# Substitutions in a minibinder against RimM

The target is ribosome maturation factor RimM from Synergistales.

Target sequence: MRDLNEVNGSMSCKELVTIGRIVGAHGIRGELRLLPLTDFPDRFNHMNHLNVYRPNGSFWCRLTINSLREHVGKKQFIVGVDEIADRDEAENLRGGIVMIDPEERVELPEGFYWVDDLIGLDVMDVEGGDRLGVLVEIMPTGSNDVYVVEACDGKRHMLPAISEVVKEINVEEGFIKVHLMEGLWE

Starting binder: GFYEFRPNIGFRSEEEYADYYERIADRLRDLRVGRFIMSAEPDPERGEVLFTVTIYGRVSEETLRRIVDEESRTVPPDGKIRLIIRFFVLPPLQ

In silico complex, binder last:
């Protein structure tokens, strides 16, 4: 069992960071509605687990994420997790607060970037330093952007702009470093 | 791999494509394809909605096409909002 239903709190001196709140159940399959409380909600795309705390601050449970999607028409995520099987269990978690250790923050390159400053940058493989192509288009999706990279052969590749893929953006030096997972660059 | 589908369907409203979106999510969860992420972006000027689906796991293009086609069959024929759905299928994160 990986979850702790309750942790004897106040023994830790760590300062936790709130990143979201469970606002109810979605559907009948145990999915959770998650309200992001962070300026960088795309961090949830990279997370494997949710550490959920009760409103009083005590640890509630650790959930294993198996799916995440935008709730169409709302500023919320719908999160599928392994440990919750039905609506009643999901609804019992209403009011849960999702927190992280500050050292677990997603480290997507920081800052506001104008699209015009990004278009035209060289896209480079982070592991080999090889130039893959040029960023020619950014397609917004409401949650994550999609980077369209044109290779030297003229073929266009679509990369999700998530922290697992985009490792560094350096407008001053004119490059974006990406990690190409197997199957991503076809 | 990367796969883009443009099924020959149209939605009448946000509620209709929200329902379709949820049915796609249900299919992916039922197949236990691995961890997945979805988003939807409407483009009212083009009369389109774009679904982006990133899957960290195993699923074939044939299976994804079957899911899209099967869920498309129940969409009423008279809607004008066109669907573009993109799948990024990547190795498991762990």
């Amino acid at each position: 069992m990986r979850d702790l239903n309750e942790v004897n709190g106040s023994m830790s001196c760590k300062e936790l960071v709130t990143i979201g709140r469970i606002v109810g159940a979605h559907g009948i399959r145990g999915e959770l509605r998650l309200l992001p409380l962070t300026d960088f909600p795309d961090r949830f795309n990279h997370m494997n687990h949710l550490n959920v705390y009760r409103p009083n601050g005590s640890f509630w449970c650790r959930l294993t994420i198996n799916s995440l999607r935008e709730h169409v028409g709302k500023k919320q995520f719908i999160v599928g997790v392994d440990e919750i099987a039905d609506r009643d269990e999901a609804e019992n978690l209403r009011g849960g607060i999702v927190m992280i250790d500050p050292e677990e923050r997603v480290e997507l390159p920081e800052g506001f970037y104008w699209v015009d400053d990004l278009i035209g940058l060289d896209v480079m493989d982070v592991e080999g330093g090889d130039r893959l192509g040029v960023l020619v288009e950014i397609m917004p999706t409401g949650s994550n952007d999609v980077y369209v990279v044109e290779a030297c052969d003229g073929k266009r590749h679509m990369l999700p702009a998530i922290s697992e893929v985009v490792k560094e953006i350096n407008v001053e030096e004119g490059f974006i470093k990406v990690h190409l997972m197997e199957g991503l660059w076809e | 791999g990367f796969y883009e589908f443009r099924p020959n369907i149209g939605f009448r409203s946000e509620e209709e494509y929200a329902d379709y979106y949820e049915r796609i999510a249900d299919r992916l969860r039922d197949l236990r394809v691995g961890r997945f992420i979805m988003s939807a972006e409407p483009d009212p000027e083009r009369g389109e909605v774009l679904f982006t689906v990133t899957i960290y796991g195993r699923v074939s293009e044939e299976t994804l096409r079957r899911i899209v086609d099967e869920e498309s069959r129940t969409v009423p024929p008279d809607g004008k909002i066109r669907l573009i759905i993109r799948f990024f299928v990547l190795p498991p994160l762990q």

Every structure and every effect on binding described here is predicted by computation, not measured.

Trial 1. Predicted affinity after Glu14Asp + Tyr21Phe stands about level with that of the starting design, which is kept. Both positions lie in the binder's first helix. Asp14 loses touch with target Val72, while Phe21 gives up the hydrogen bond to the target's Glu70 backbone but still lies against Arg69 and Val72. The ring therefore seems to matter more than its hydroxyl.

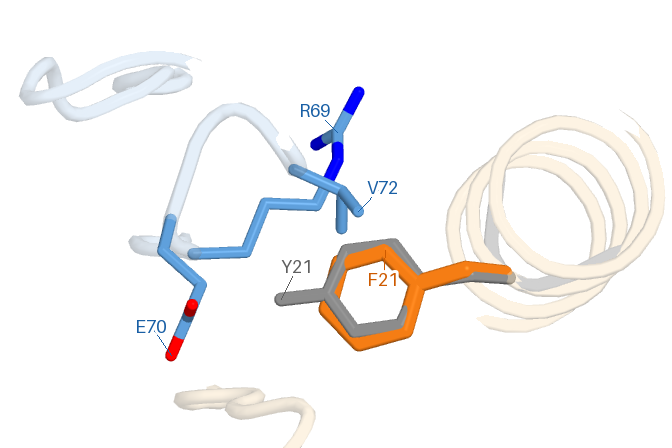
Tyr21Phe beside target Arg69, Glu70 and Val72, with the old binder laid onto the new pose, the old side chain gray, the new one orange and the target residues blue. These views use one predicted model apiece and draw its polar contacts as dashes; the text counts only contacts that most of the models share.

Trial 2. Arg29Lys + Leu90Trp leaves the design a far stronger predicted binder, and both are carried forward. In the first helix, Lys29 trades a hydrogen bond with target Asn66 for a salt bridge with Glu31. On the fourth strand, where leucine meets only target Met181, tryptophan spreads across Val146, Met158, Leu159, Pro160 and Leu184. A broad indole suits such a hydrophobic patch, though this trial cannot separate the two substitutions.

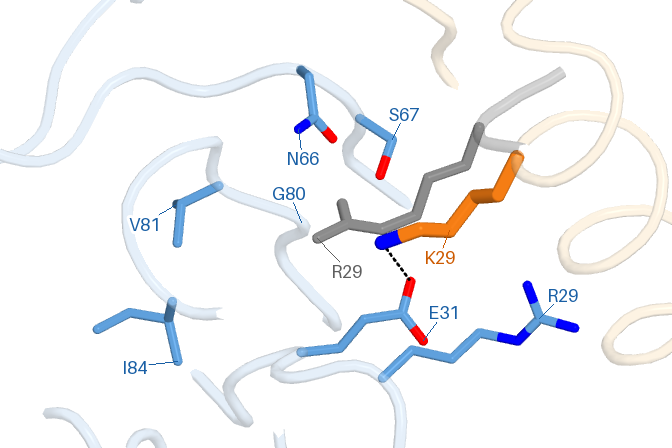
Arg29Lys near target Arg29, Glu31 and Asn66.

Trial 3. If Tyr21Ala + Leu93Phe is tested, it is expected to come out far behind the best design so far. Alanine loses all of the tyrosine's contacts with target Arg69, Glu70 and Val72. In the binder's tail, Phe93 keeps target Met181 and exchanges Glu164 for Ile162 and Val165. The missing ring at position 21 is the likelier cause, although the tail may contribute.

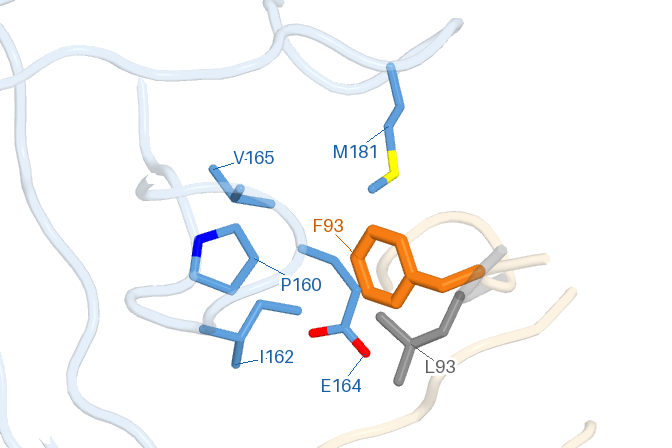
Leu93Phe among target Ile162, Glu164, Val165 and Met181.

Trial 4. Here Ile37Leu + Leu83Pro is examined. Predicted binding is enhanced, and the pair is kept. On the second strand, Leu37 stays against target Leu68 but now touches Ser143 instead of Asn45. Binder Tyr56 also meets target Pro160, and the binder's Ala40 backbone gains a hydrogen bond to target Glu70. Position 83, on the fourth strand, has no steady target contact before or after, so any effect of the proline is probably indirect.

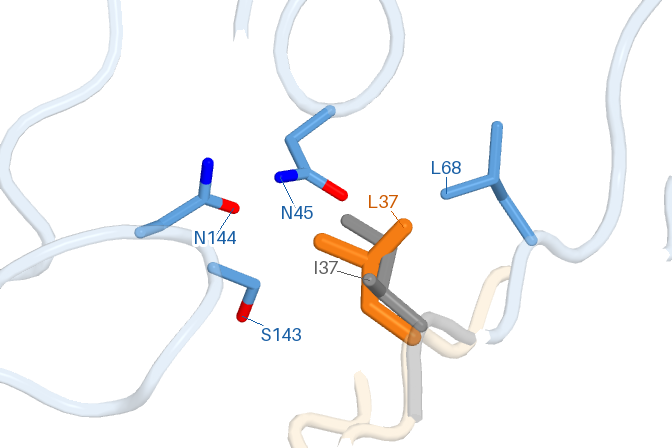
Ile37Leu with target Asn45, Leu68 and Ser143.

Trial 5. Computed affinity after Lys29Arg + Leu37Ile stands far below that of the best design so far. Both restore starting residues. The arginine recovers its hydrogen bond to target Asn66 but leaves target Arg29, and the isoleucine keeps target Ser143 but loses Leu68. A poorer fit of the beta-branched side chain is plausible, but these modest changes do not fully explain so large a drop.

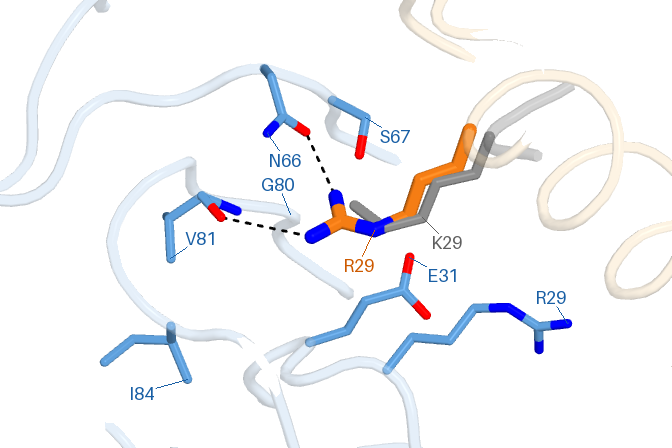
Lys29Arg near target Arg29, Glu31 and Asn66.

Trial 6. Leu37Arg leaves the design a weaker predicted binder. Arginine still touches target Leu68 and adds a hydrogen bond to the Asn45 backbone, but lets go of Ser143. The new bond apparently does not repay the cost of putting a long, charged side chain where leucine fits.

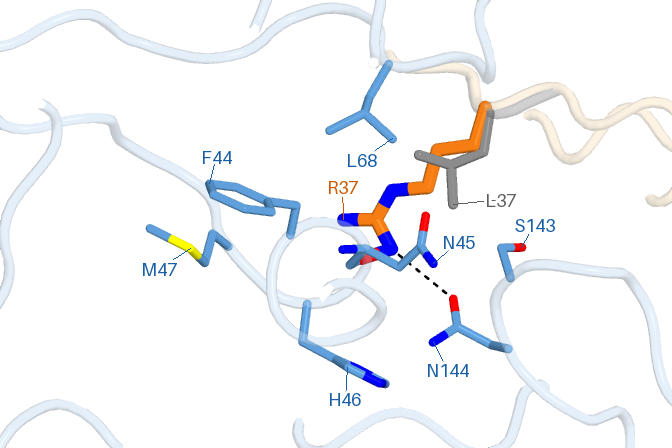
Leu37Arg with target Asn45, Leu68 and Ser143.

Trial 7. Tyr21Glu is expected to come out far behind the best design so far. Glutamate retains only the contact with target Arg69. Binder Glu22 also loses its salt bridge to that arginine, and binder Met38 its backbone pairing with target Glu70. With no second substitution involved, this suggests that the ring supports both the helix contact and the neighbouring strand pairing.

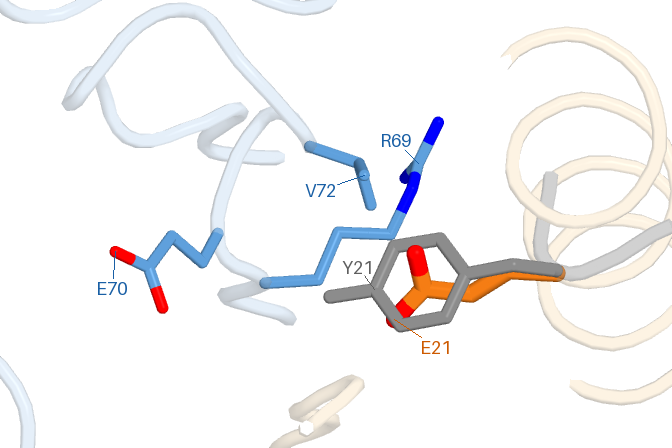
Tyr21Glu beside target Arg69, Glu70 and Val72.

Trial 8. Here the pair is Leu37Arg + Tyr56Lys, and modelled binding is diminished. Arg37 hydrogen-bonds to the target backbone at Asn45 and Met47. On the third strand, Lys56 loses the tyrosine's hydrogen bond to target Asn144 and its contacts with Pro160 and Ile162, and the binder shifts on the target. Since Arg37 is unfavorable alone, the cost of losing the tyrosine remains uncertain.

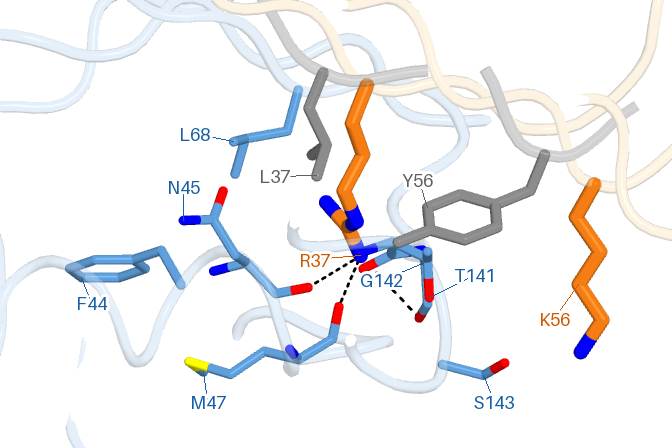
Leu37Arg + Tyr56Lys with target Asn45, Met47, Leu68 and Ser143.

Trial 9. Predicted affinity after Glu14Ser + Pro92Asn stands below that of the best design so far. Ser14 no longer reaches target Val72. In the tail, Asn92 replaces a glancing contact at target Met181 with a hydrogen bond to the Glu182 backbone, while binder Pro91 leaves target Met181 and Gly183. Losing the Val72 contact is tolerated in trial 1, which hints that the tail may miss proline's rigidity.

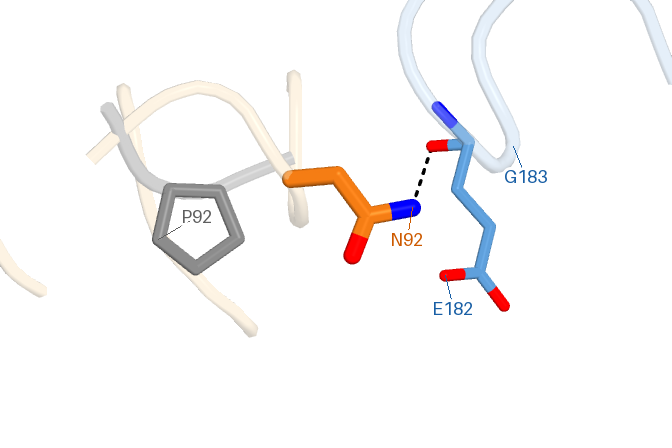
Pro92Asn beside target Glu182 and Gly183.

Trial 10. Leu37Val makes the design a weaker binder in the prediction. Valine only grazes target Asn45, Leu68 and Ser143, and binder Tyr56 loses target Pro160. Hydrophobicity alone appears insufficient here: the side chain probably needs leucine's reach to span target Leu68 and Ser143.

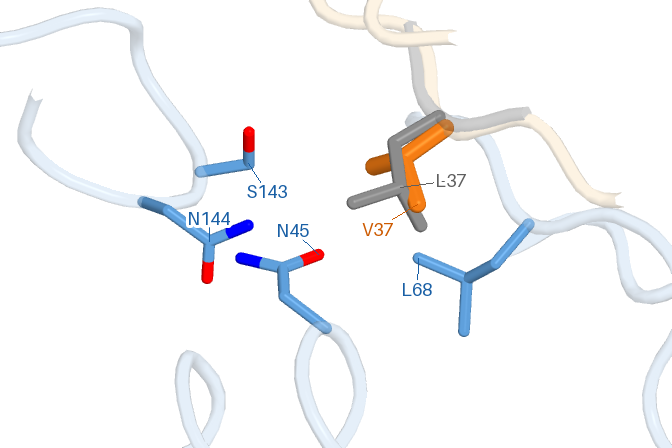
Leu37Val with target Asn45, Leu68 and Ser143.

Trial 11. If Ala18Arg + Phe88Thr is tested, it is predicted to fall behind the best design so far. In the first helix, Arg18 stays against target Val72 and adds a hydrogen bond to its backbone. On the fourth strand, phenylalanine covers target Met139, Thr141 and Val146, whereas threonine merely brushes Thr141. The lost hydrophobic cover probably outweighs the added bond.

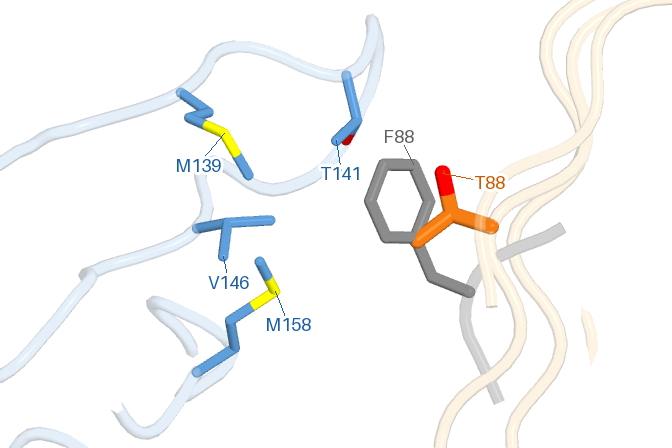
Phe88Thr near target Met139, Thr141 and Val146.

Trial 12. Here Tyr21Glu + Phe36Trp is examined, and computed binding is reduced. On the second strand, Trp36 does just what phenylalanine does, pairing through its backbone with target Asn66 and Leu68 and resting against Ser67. Glu21 scarcely reaches the target, and binder Met38, Ser39 and Ala40 lose contacts with target Glu70. This echoes trial 7, though the contacts do not explain why the drop is smaller.

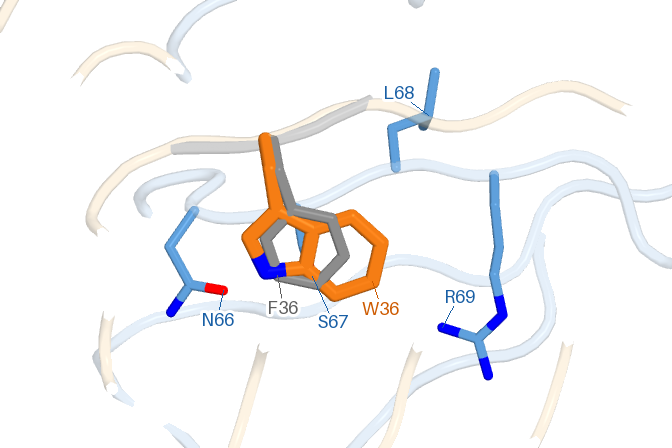
Phe36Trp alongside target Asn66, Ser67 and Leu68.

Trial 13. Modelled affinity after Arg35Ser + Phe88Tyr stands below that of the best design so far. Tyr88 keeps the phenylalanine's contacts. Ser35, on the second strand, still touches target Asn66 but loses the hydrogen bonds to Asn48 and the Met47 backbone. Serine's short reach is the more evident explanation, though a penalty from the tyrosine hydroxyl cannot be excluded.

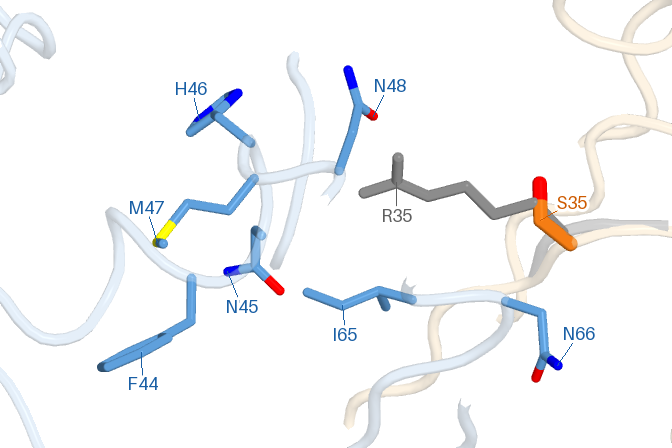
Arg35Ser with target Met47, Asn48 and Asn66.

Trial 14. Lys29Ile leaves the design about as good a predicted binder, and lysine stays. Isoleucine keeps the contact with target Arg29 and drops Glu31, while binder Thr52 gains a hydrogen bond to the target's Thr141 backbone. A positive charge at this position seems dispensable.

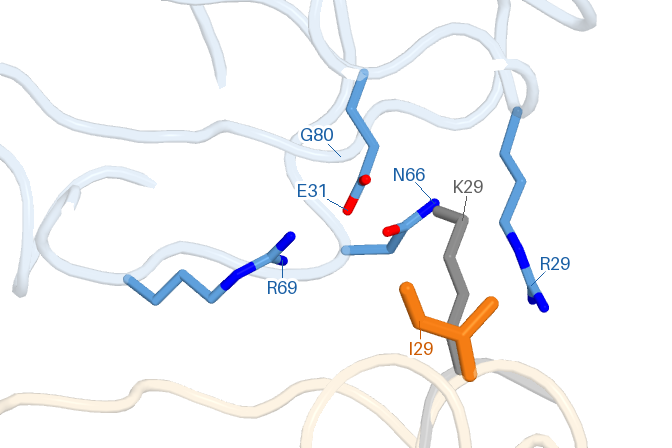
Lys29Ile near target Arg29 and Glu31.

Trial 15. Arg35Lys is expected to come out ahead of the best design so far, and it is carried forward. Like arginine, lysine hydrogen-bonds to target Asn48 and the Met47 backbone and lies against Asn66. Elsewhere, binder Pro91 loses target Met181. The smaller charged group may fit more comfortably, but the contacts themselves do not explain the gain.

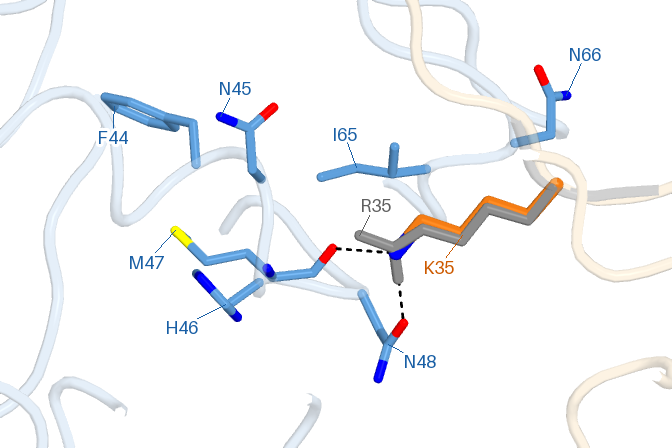
Arg35Lys with target Met47, Asn48 and Asn66.

Trial 16. Here the substitution is Trp90Leu, and predicted binding is greatly diminished. Leucine keeps target Pro160 and Leu184 and picks up Met181, but loses Val146, Met158 and Leu159. Binder Tyr56 also leaves target Asn144 and Pro160, and binder Leu37 leaves target Ser143. This reversal isolates the tryptophan, which appears both to cover the hydrophobic patch and to steady the contacts around it.

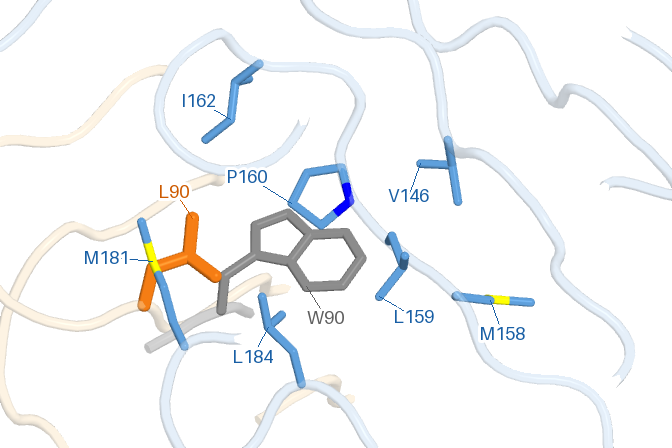
Trp90Leu among target Val146, Met158, Leu159, Pro160, Met181 and Leu184.

The best design overall comes from trial 15. It carries Arg29Lys + Arg35Lys + Ile37Leu + Leu83Pro + Leu90Trp and is predicted to bind far better than the start.

Final binder: GFYEFRPNIGFRSEEEYADYYERIADRLKDLRVGKFLMSAEPDPERGEVLFTVTIYGRVSEETLRRIVDEESRTVPPDGKIRPIIRFFVWPPLQ

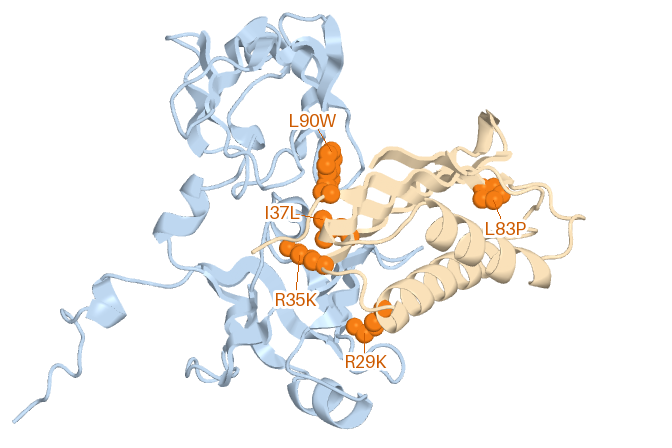
The whole final complex, with the target pale blue, the binder pale orange and the side chains that differ from the start as orange spheres.

Against this target, the predictions favor a binder that pairs the backbone of residues 36 and 38 with the target strand from Asn66 to Glu70, with aromatic anchors in support. The clearest are tryptophan at binder position 90, over the target's hydrophobic patch around Met158 and Pro160, and tyrosine or phenylalanine at 21, against target Arg69 and Val72. Binder Phe88 and Tyr56 also look worth keeping, although both are changed only in paired substitutions.

On the binder's second strand, the predictions favor leucine at 37 and a long hydrogen-bond donor at 35, with lysine ahead of arginine. Helix position 29 accepts lysine or isoleucine. The predictions argue against removing the aromatic anchors, placing valine or arginine at 37, or giving up close packing for an extra hydrogen bond.